A minibinder against a bacterial DUF721 domain-containing protein

A phenylalanine on a short helix, next to a histidine, marked the site where an 81-residue minibinder met its target, a bacterial DUF721 domain-containing protein. All structures and binding outcomes here were computed, not measured.

Target sequence: MTKPRTSTTRELFGIIGKFPNASKIQAQWNAYFKKEGIDAFMDRYKTSVENLPERLSEMFHFDRRMYLVGSDLQEAIIPLLDELDEMAQNKGKVNVILNRKGVFSGKYEVDLSAKKLLS

Starting binder: RRSRRAERYGDLSSREELARFLRSFLSSFDADGAEDARAQFYRLIRRYDTPEDLEVILDFFRRRPEAGFLLPAFEEVLREQ

A model of the two together, with the target as the first chain:
């Protein structure tokens, strides 16, 4: 067994809520990180409406960069966010949360691929 | 830096806050993320060096056998003390 090895610059991404193909999305993001040489990891975090505040506390304290938000949480998470983009406001739904130094911005994106969201 | 969101989430300075945070963190994982979970846990708990804080972390492990996969990170912090 070796010491935990995470660089101070490793970027942390999460999938929260119910996604039909969560493990496939996770694998596609992690494959993209590996292909592009990006020091990052996409994980899945068990989340319900009741523990949404805790997931955001973890996002804050671990400096997690982004969450992809499953359909069961997309409305409920809105009151917990600092900003919404225009699409999220119009739809009343958020499927992406960005953490920029503790400011949580909600977005609604049509394409949730790593290539689209990280470019 | 003045952020209402930073104030909302606190600094995990009390024993009760830290214990609650660790329980919630543990409950969020499935087995697929275990290696990254150990790294996140290590970076968090190395901030705590008082006997009182370390007892909170030790009690977390005593009460939650399912947290065993995080033990190597805690053992590493203790060796660094």
């Amino acid at each position: 067994m070796t010491k935990p090895r995470t660089s101070t610059t490793r970027e942390l991404f999460g999938i929260i809520g119910k996604f039909p193909n969560a493990s496939k999305i996770q694998a596609q993001w992690n494959a993209y990180f590996k292909k592009e040489g990006i020091d990052a990891f996409m994980d899945r975090y068990k989340t319900s409406v009741e523990n949404l505040p805790e997931r955001l506390s973890e996002m804050f304290h671990f400096d997690r960069r982004m969450y992809l938000v499953g359909s069961d949480l997309q409305e409920a998470i809105i009151p917990l966010l600092d900003e919404l983009d225009e699409m999220a406001q119009n739809k009343g739904k958020v499927n992406v949360i960005l953490n920029r130094k503790g400011v949580f911005s909600g977005k609604y994106e049509v394409d949730l691929s790593a290539k689209k969201l990280l470019s | 830096r003045r952020s209402r969101r930073a104030e909302r989430y606190g600094d995990l300075s009390s024993r009760e806050e830290l214990a609650r945070f660790l329980r919630s963190f543990l409950s969020s994982f499935d087995a697929d993320g275990a290696e990254d979970a150990r790294a996140q846990f290590y970076r968090l708990i190395r901030r705590y060096d008082t006997p009182e804080d370390l007892e909170v972390i030790l009690d977390f492990f005593r009460r939650r056998p399912e947290a065993g996969f995080l033990l190597p990170a805690f053992e590493e912090v203790l060796r660094e003390q």

That residue, target Phe62, lay against the binder's second and third helices, while the first helix reached target Leu56, Phe60 and Phe104. Each round made several replacements in the parent, the best design so far.

Round 1 combined A6G, F21M, F25W and E76P. Ala6 had grazed target Phe60, Phe21 and Phe25 had shared target Phe62, and Glu76 had paired with target Lys3. The predicted effect was very unfavorable. The binder shifted, Met21 lost target Ser57, Glu58 and His61, and Pro76 made no steady contact. Glycine and proline may also have weakened their helices.

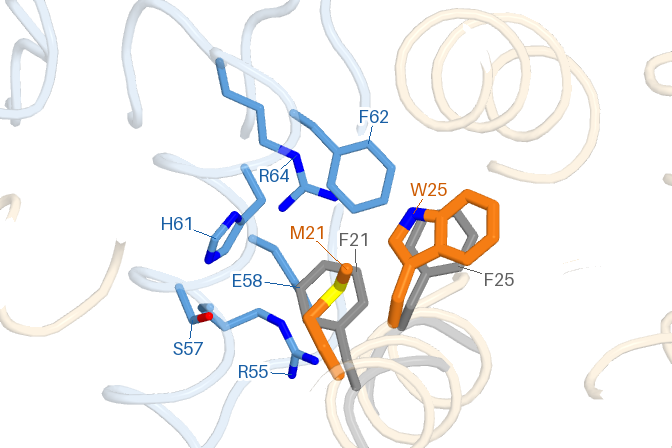
F25W and F21M near target Glu58, His61 and Phe62, with old side chains gray, new ones orange and target residues blue. Throughout, dashed lines are the polar contacts of just the one model drawn; the text follows the consensus of the predictions, so the two can differ.

Round 2 brought S3N, R8Y, Y9E and F29A. Ser3 had been free, Arg8 had brushed target Leu80, Tyr9 had nestled among target Leu56, Phe60 and Phe104, and Phe29 had met target Tyr45. The variant was expected to bind far less avidly than the parent. No reliable pose emerged; a carboxylate at position 9 probably suited its nonpolar surroundings poorly.

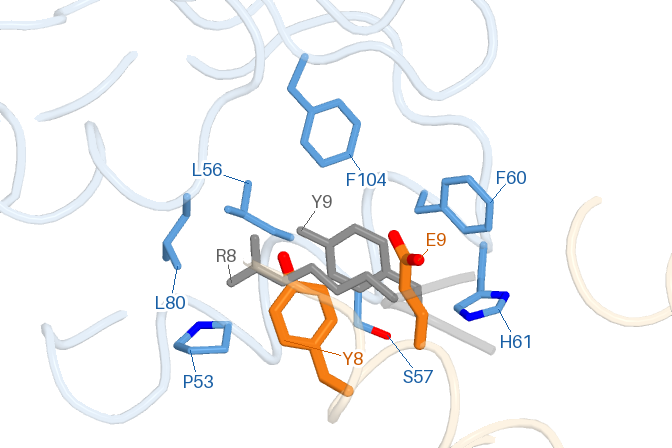
Y9E and R8Y with target Leu56, Phe60, Leu80 and Phe104.

Round 3 introduced L12D, F21W, S27E and R43T. Leu12 and Phe21 had both rested on target His61, while Ser27 and Arg43 had made only glancing contacts. This was modelled as a much weaker binder, with no dependable placement. Added charge or tryptophan's bulk beside His61 could have contributed.

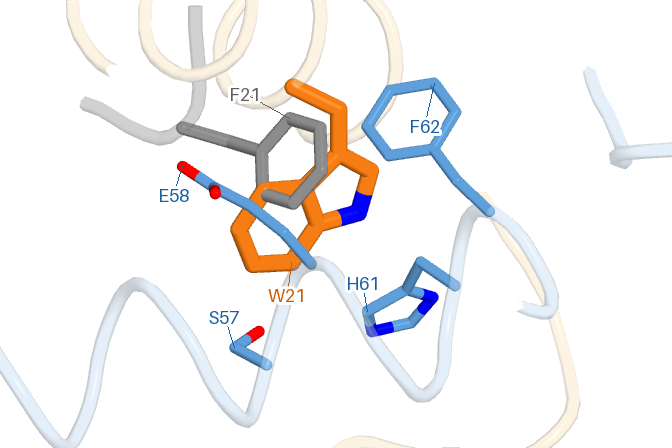
F21W with target Ser57, Glu58, His61 and Phe62.

Round 4 tried R1L, A6E, F29L and L44E. Arg1 had been free, Ala6 near target Phe60, Phe29 against target Tyr45 and Leu44 against target Phe62. According to the prediction, the variant bound worse than the parent. Those contacts persisted, but Glu6 and Glu44 now pressed acidic side chains against aromatic rings, perhaps at a cost in desolvation.

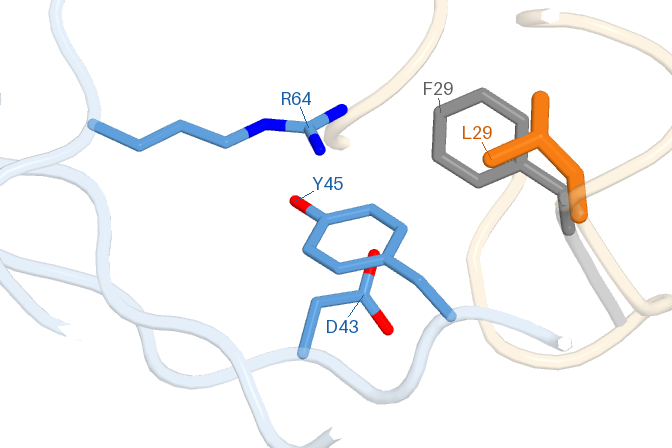
F29L with target Asp43, Tyr45 and Arg64.

Round 5 paired F29S with D36I. Phe29 had touched target Tyr45, and Asp36 had lain on target Phe41, close to the like charge of target Asp43. Computed binding was far weaker. The binder found no convincing pose, although a potential repulsion was gone, and the contacts did not explain why.

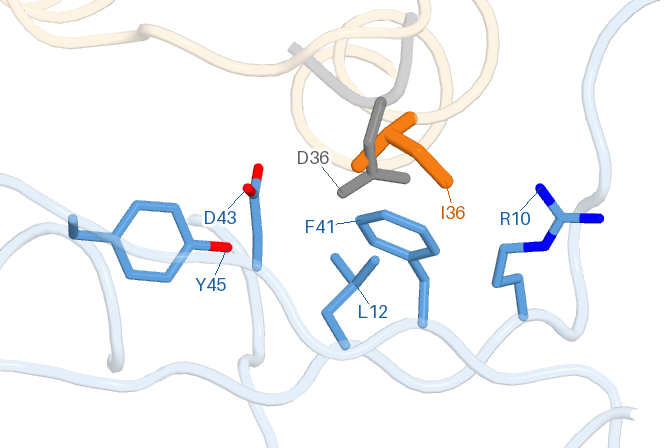
D36I with target Phe41, Asp43 and Tyr45.

Round 6 made R1K and A73L, where Arg1 had lacked a steady partner and Ala73 had skimmed target Pro4. The binder's predicted hold loosened. Lys1 reached target Val103, Leu73 touched nothing steadily, and binder Leu44 left target Phe62, but no clear cause stood out.

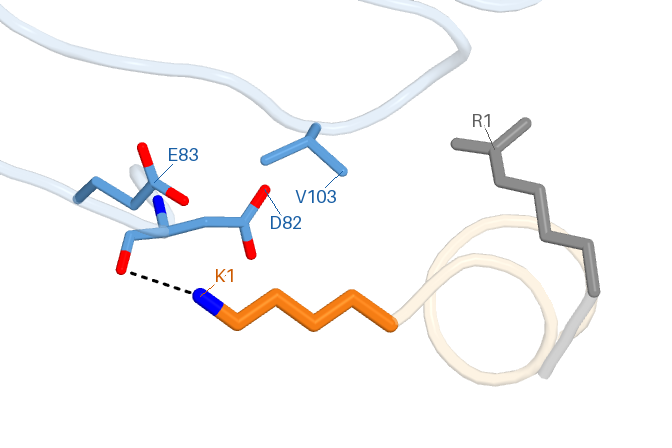
R1K with target Asp82, Glu83 and Val103, the old binder laid onto the new pose.

Round 7 joined Q40H and R43K. Gln40 had touched target Leu12 and Phe62 and hydrogen-bonded to target Tyr45 and Arg64; Arg43 had skirted the target's N-terminal stretch. The predicted effect was favorable, and the variant became the parent. His40 lay against all of glutamine's partners and kept the bond to Arg64, while Lys43 settled on target Leu12 and Phe62. Closer packing plausibly outweighed a lost salt bridge between binder Asp32 and target Arg44, though neither replacement was tested alone.

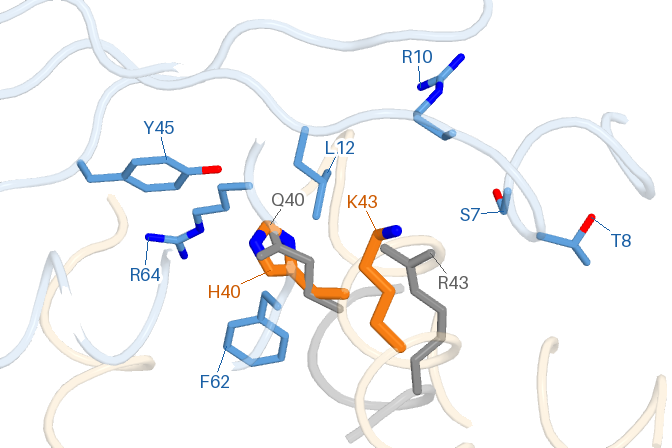
Q40H and R43K with target Leu12, Tyr45, Phe62 and Arg64.

Round 8 applied S28E, A39D, H40F and R47N. Ser28 had bonded backbone to backbone with target Lys46, Ala39 had touched target Arg10 and Leu12, His40 had bonded to target Arg64, and Arg47 had grazed target His61. The variant was expected to bind much less avidly than the parent. Its pose was unresolved. Phenylalanine could not supply histidine's hydrogen bond, and the larger acids may have crowded close contacts.

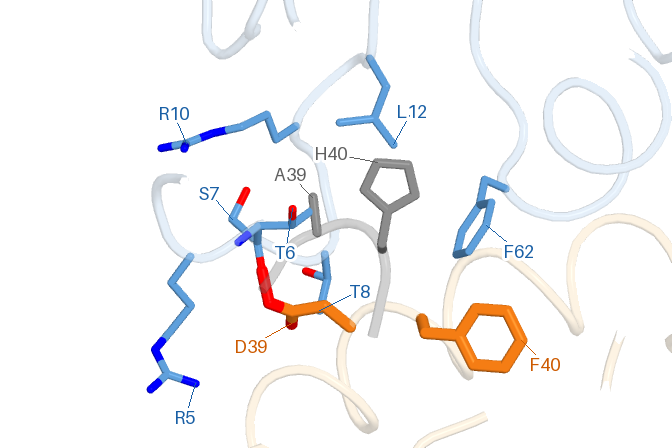
H40F and A39D with target Arg10, Leu12 and Phe62.

Round 9 combined Y9F, F25Y, K43P and R47M. Tyr9 had occupied the patch around target Phe60, Phe25 and Lys43 had touched target Phe62, and Arg47 had bordered target His61. This was modelled as the weaker binder. Phe9 kept tyrosine's packing and Met47 leaned on His61, but Pro43 lost target Leu12 and may have distorted the third helix.

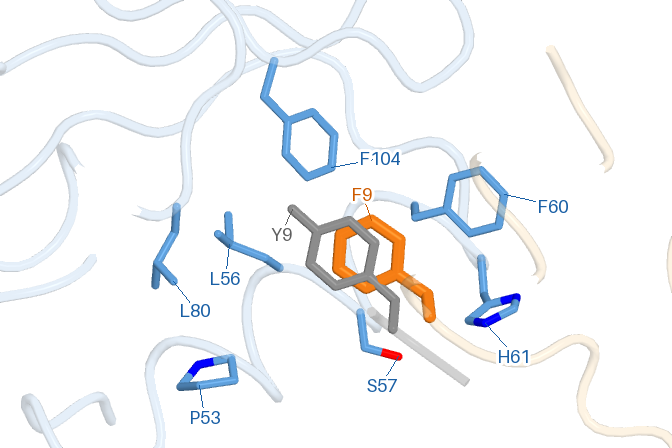
Y9F with target Leu56, Phe60, His61 and Phe104.

Round 10 made R5E and L12M. Arg5 had formed a salt bridge with target Asp82, and binder Leu12 had rested on target His61. According to the prediction, binding was far worse than the parent's. Both contacts vanished, the binder shifted, and Tyr9 left its nonpolar patch. Reversing the charge beside Asp82 may have unseated the first helix.

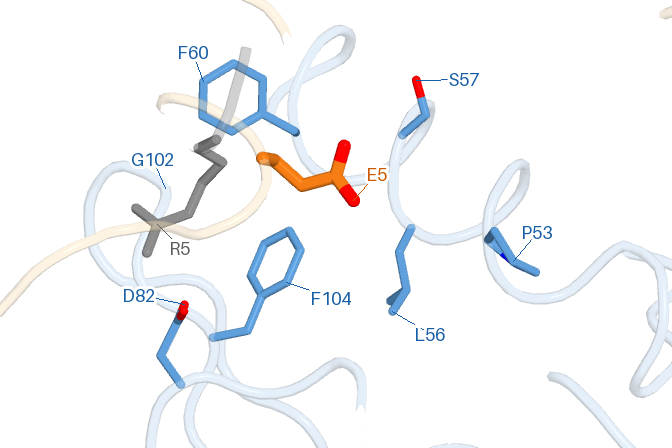
R5E with target Phe60, Asp82 and Phe104.

Round 11 paired S27I with H40A. Ser27 had brushed target Lys46 and Arg55, and His40 had lain among target Leu12, Tyr45, Phe62 and Arg64. Computed binding was much weaker. Ile27 remained peripheral, while Ala40 retained only Phe62, suggesting that so short a side chain left the pocket underfilled.

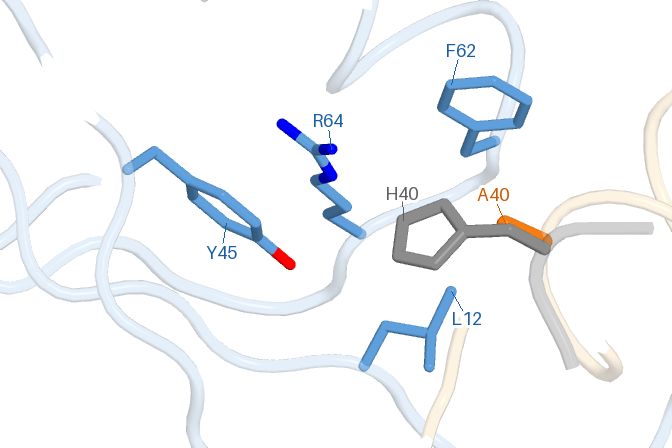
H40A with target Leu12, Tyr45, Phe62 and Arg64.

Round 12 introduced R8H, F25E, R38K and R47E. Arg8 had bonded to the backbone of target Leu80 and Arg38 to target Ser7; Phe25 had covered target Glu58 and Phe62, and Arg47 had grazed target His61. The predicted hold loosened sharply, leaving no trustworthy pose. Glu25 would have put a like charge near Glu58, one possible cause among several.

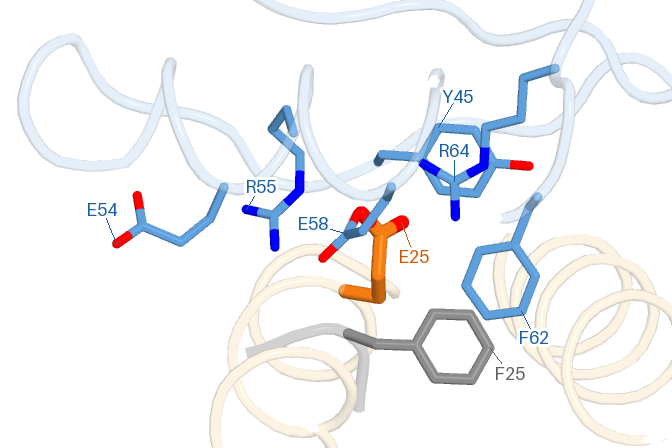
F25E with target Glu58 and Phe62, the variant laid onto the earlier design's pose.

Round 13 tried S24R and R47L. Ser24 had touched target Glu54 and hydrogen-bonded to target Arg55, with Arg47 still at the edge of target His61. The predicted effect was unfavorable. Arg24 gained a salt bridge to Glu54 but gave up the side-chain bond to Arg55, and Leu47 stayed marginal. The exposed ion pair perhaps repaid too little.

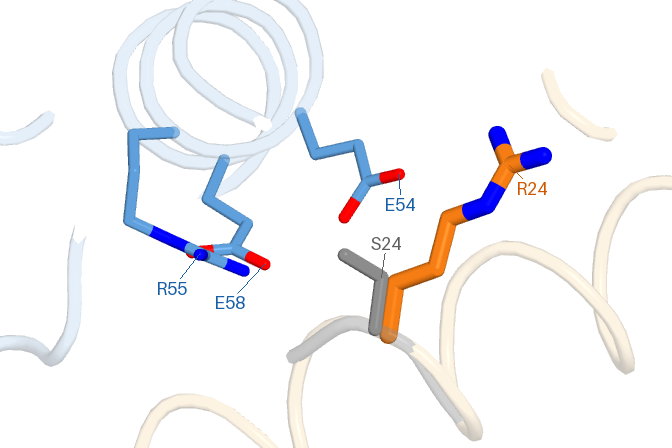
S24R with target Glu54, Arg55 and Glu58.

Round 14 made R8M and R47S, at the arginines that had bonded to target Leu80 and grazed target His61. The variant was expected to bind far less avidly than the parent. Met8 had no steady partner, and Ser47 only skimmed the target's N-terminus. The lost hydrogen bond or positive charge may have mattered, but the contacts hardly explained so large a drop.

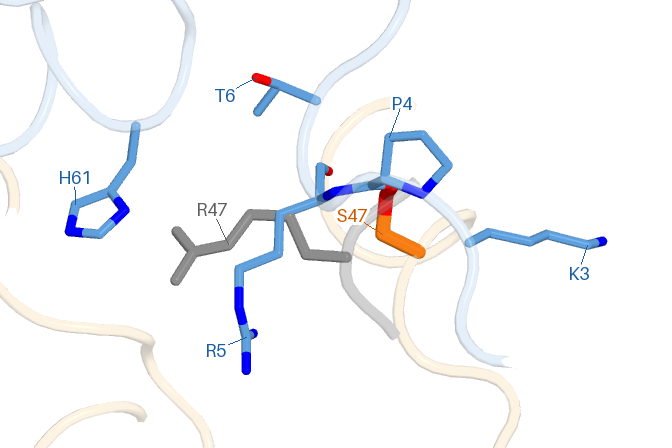
R47S with target Lys3, Arg5, Thr6 and His61.

Round 15 brought F21L, F29T, Y42H and D49N. Phe21 had spanned target Ser57, Glu58, His61 and Phe62, Phe29 had met target Tyr45, Tyr42 had touched target Ser7 and Thr8, and Asp49 had been free. This was modelled as the stronger binder and became the parent. Leu21 kept all but Ser57, His42 kept Thr8, and Thr29 and Asn49 had no steady contacts. The contacts left the gain unexplained, but an aromatic ring was evidently dispensable at positions 21 and 29.

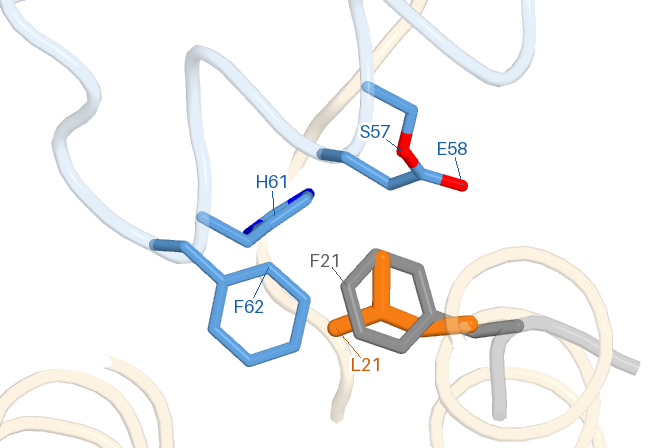
F21L with target Ser57, Glu58, His61 and Phe62.

Round 16 joined E35Q and H40D. Glu35 had rested on target Phe41, and His40 had bonded to target Tyr45 and Arg64 in its pocket. According to the prediction, the variant bound worse than the parent. Gln35 loosened from Phe41. Asp40 formed a salt bridge with Arg64 but lost target Leu12 and Tyr45 and sat near target Asp43, so repulsion and poorer packing probably outweighed the new pair.

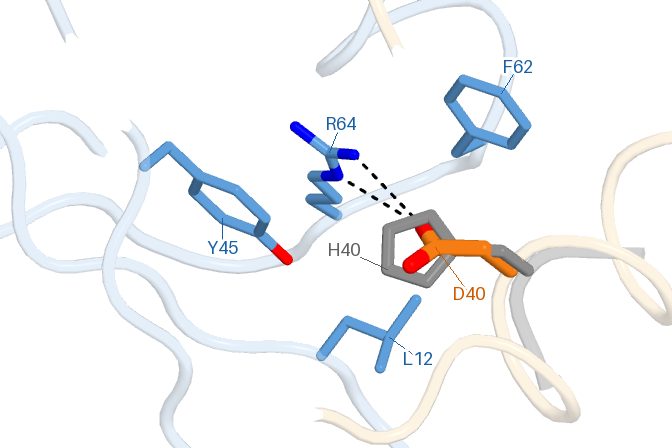
H40D with target Leu12, Tyr45, Phe62 and Arg64.

Round 17 paired R5E with R38L. Arg5 had touched target Phe60 and Phe104 while pairing with target Asp82, and Arg38 had lain on target Thr6. Computed binding was weaker. Leu38 kept Thr6, whereas Glu5 lost the salt bridge and most of its packing, again pointing to a preference for positive charge there.

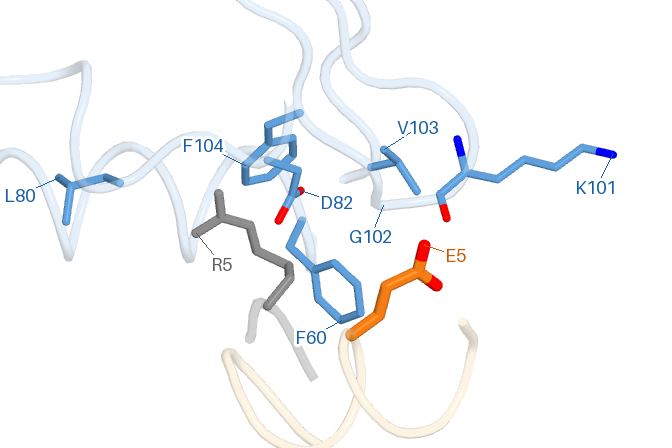
R5E with target Phe60, Asp82 and Phe104.

The best design came from round 15 and carried Q40H, R43K, F21L, F29T, Y42H and D49N. It had a confidently modelled interface and was predicted to bind far better than the starting binder.

Final binder: RRSRRAERYGDLSSREELARLLRSFLSSTDADGAEDARAHFHKLIRRYNTPEDLEVILDFFRRRPEAGFLLPAFEEVLREQ

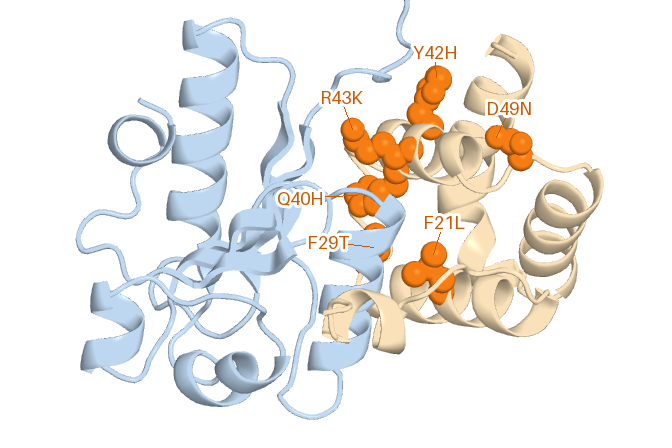
The final complex, with the target pale blue, the binder pale orange and side chains that differ from the start as orange spheres.

The predictions favored a binder that surrounded target Phe62 with nonpolar surface from Leu21, Phe25, Leu44 and the stem of Lys43. At position 40 they favored histidine, which could both pack and hydrogen-bond beside target Tyr45 and Arg64. The first helix was best served by an aromatic residue at position 9, against target Leu56, Phe60 and Phe104, and by Arg5 facing target Asp82. The best design also kept Leu12 on target His61, small residues at 24, 28 and 39, and arginines at 8 and 47. The predictions disfavored variants with acids against nonpolar patches or near target Glu58 and Asp82, prolines within helices, or salt bridges gained at the expense of existing contacts. Because replacements always came in groups, each preference remained an inference.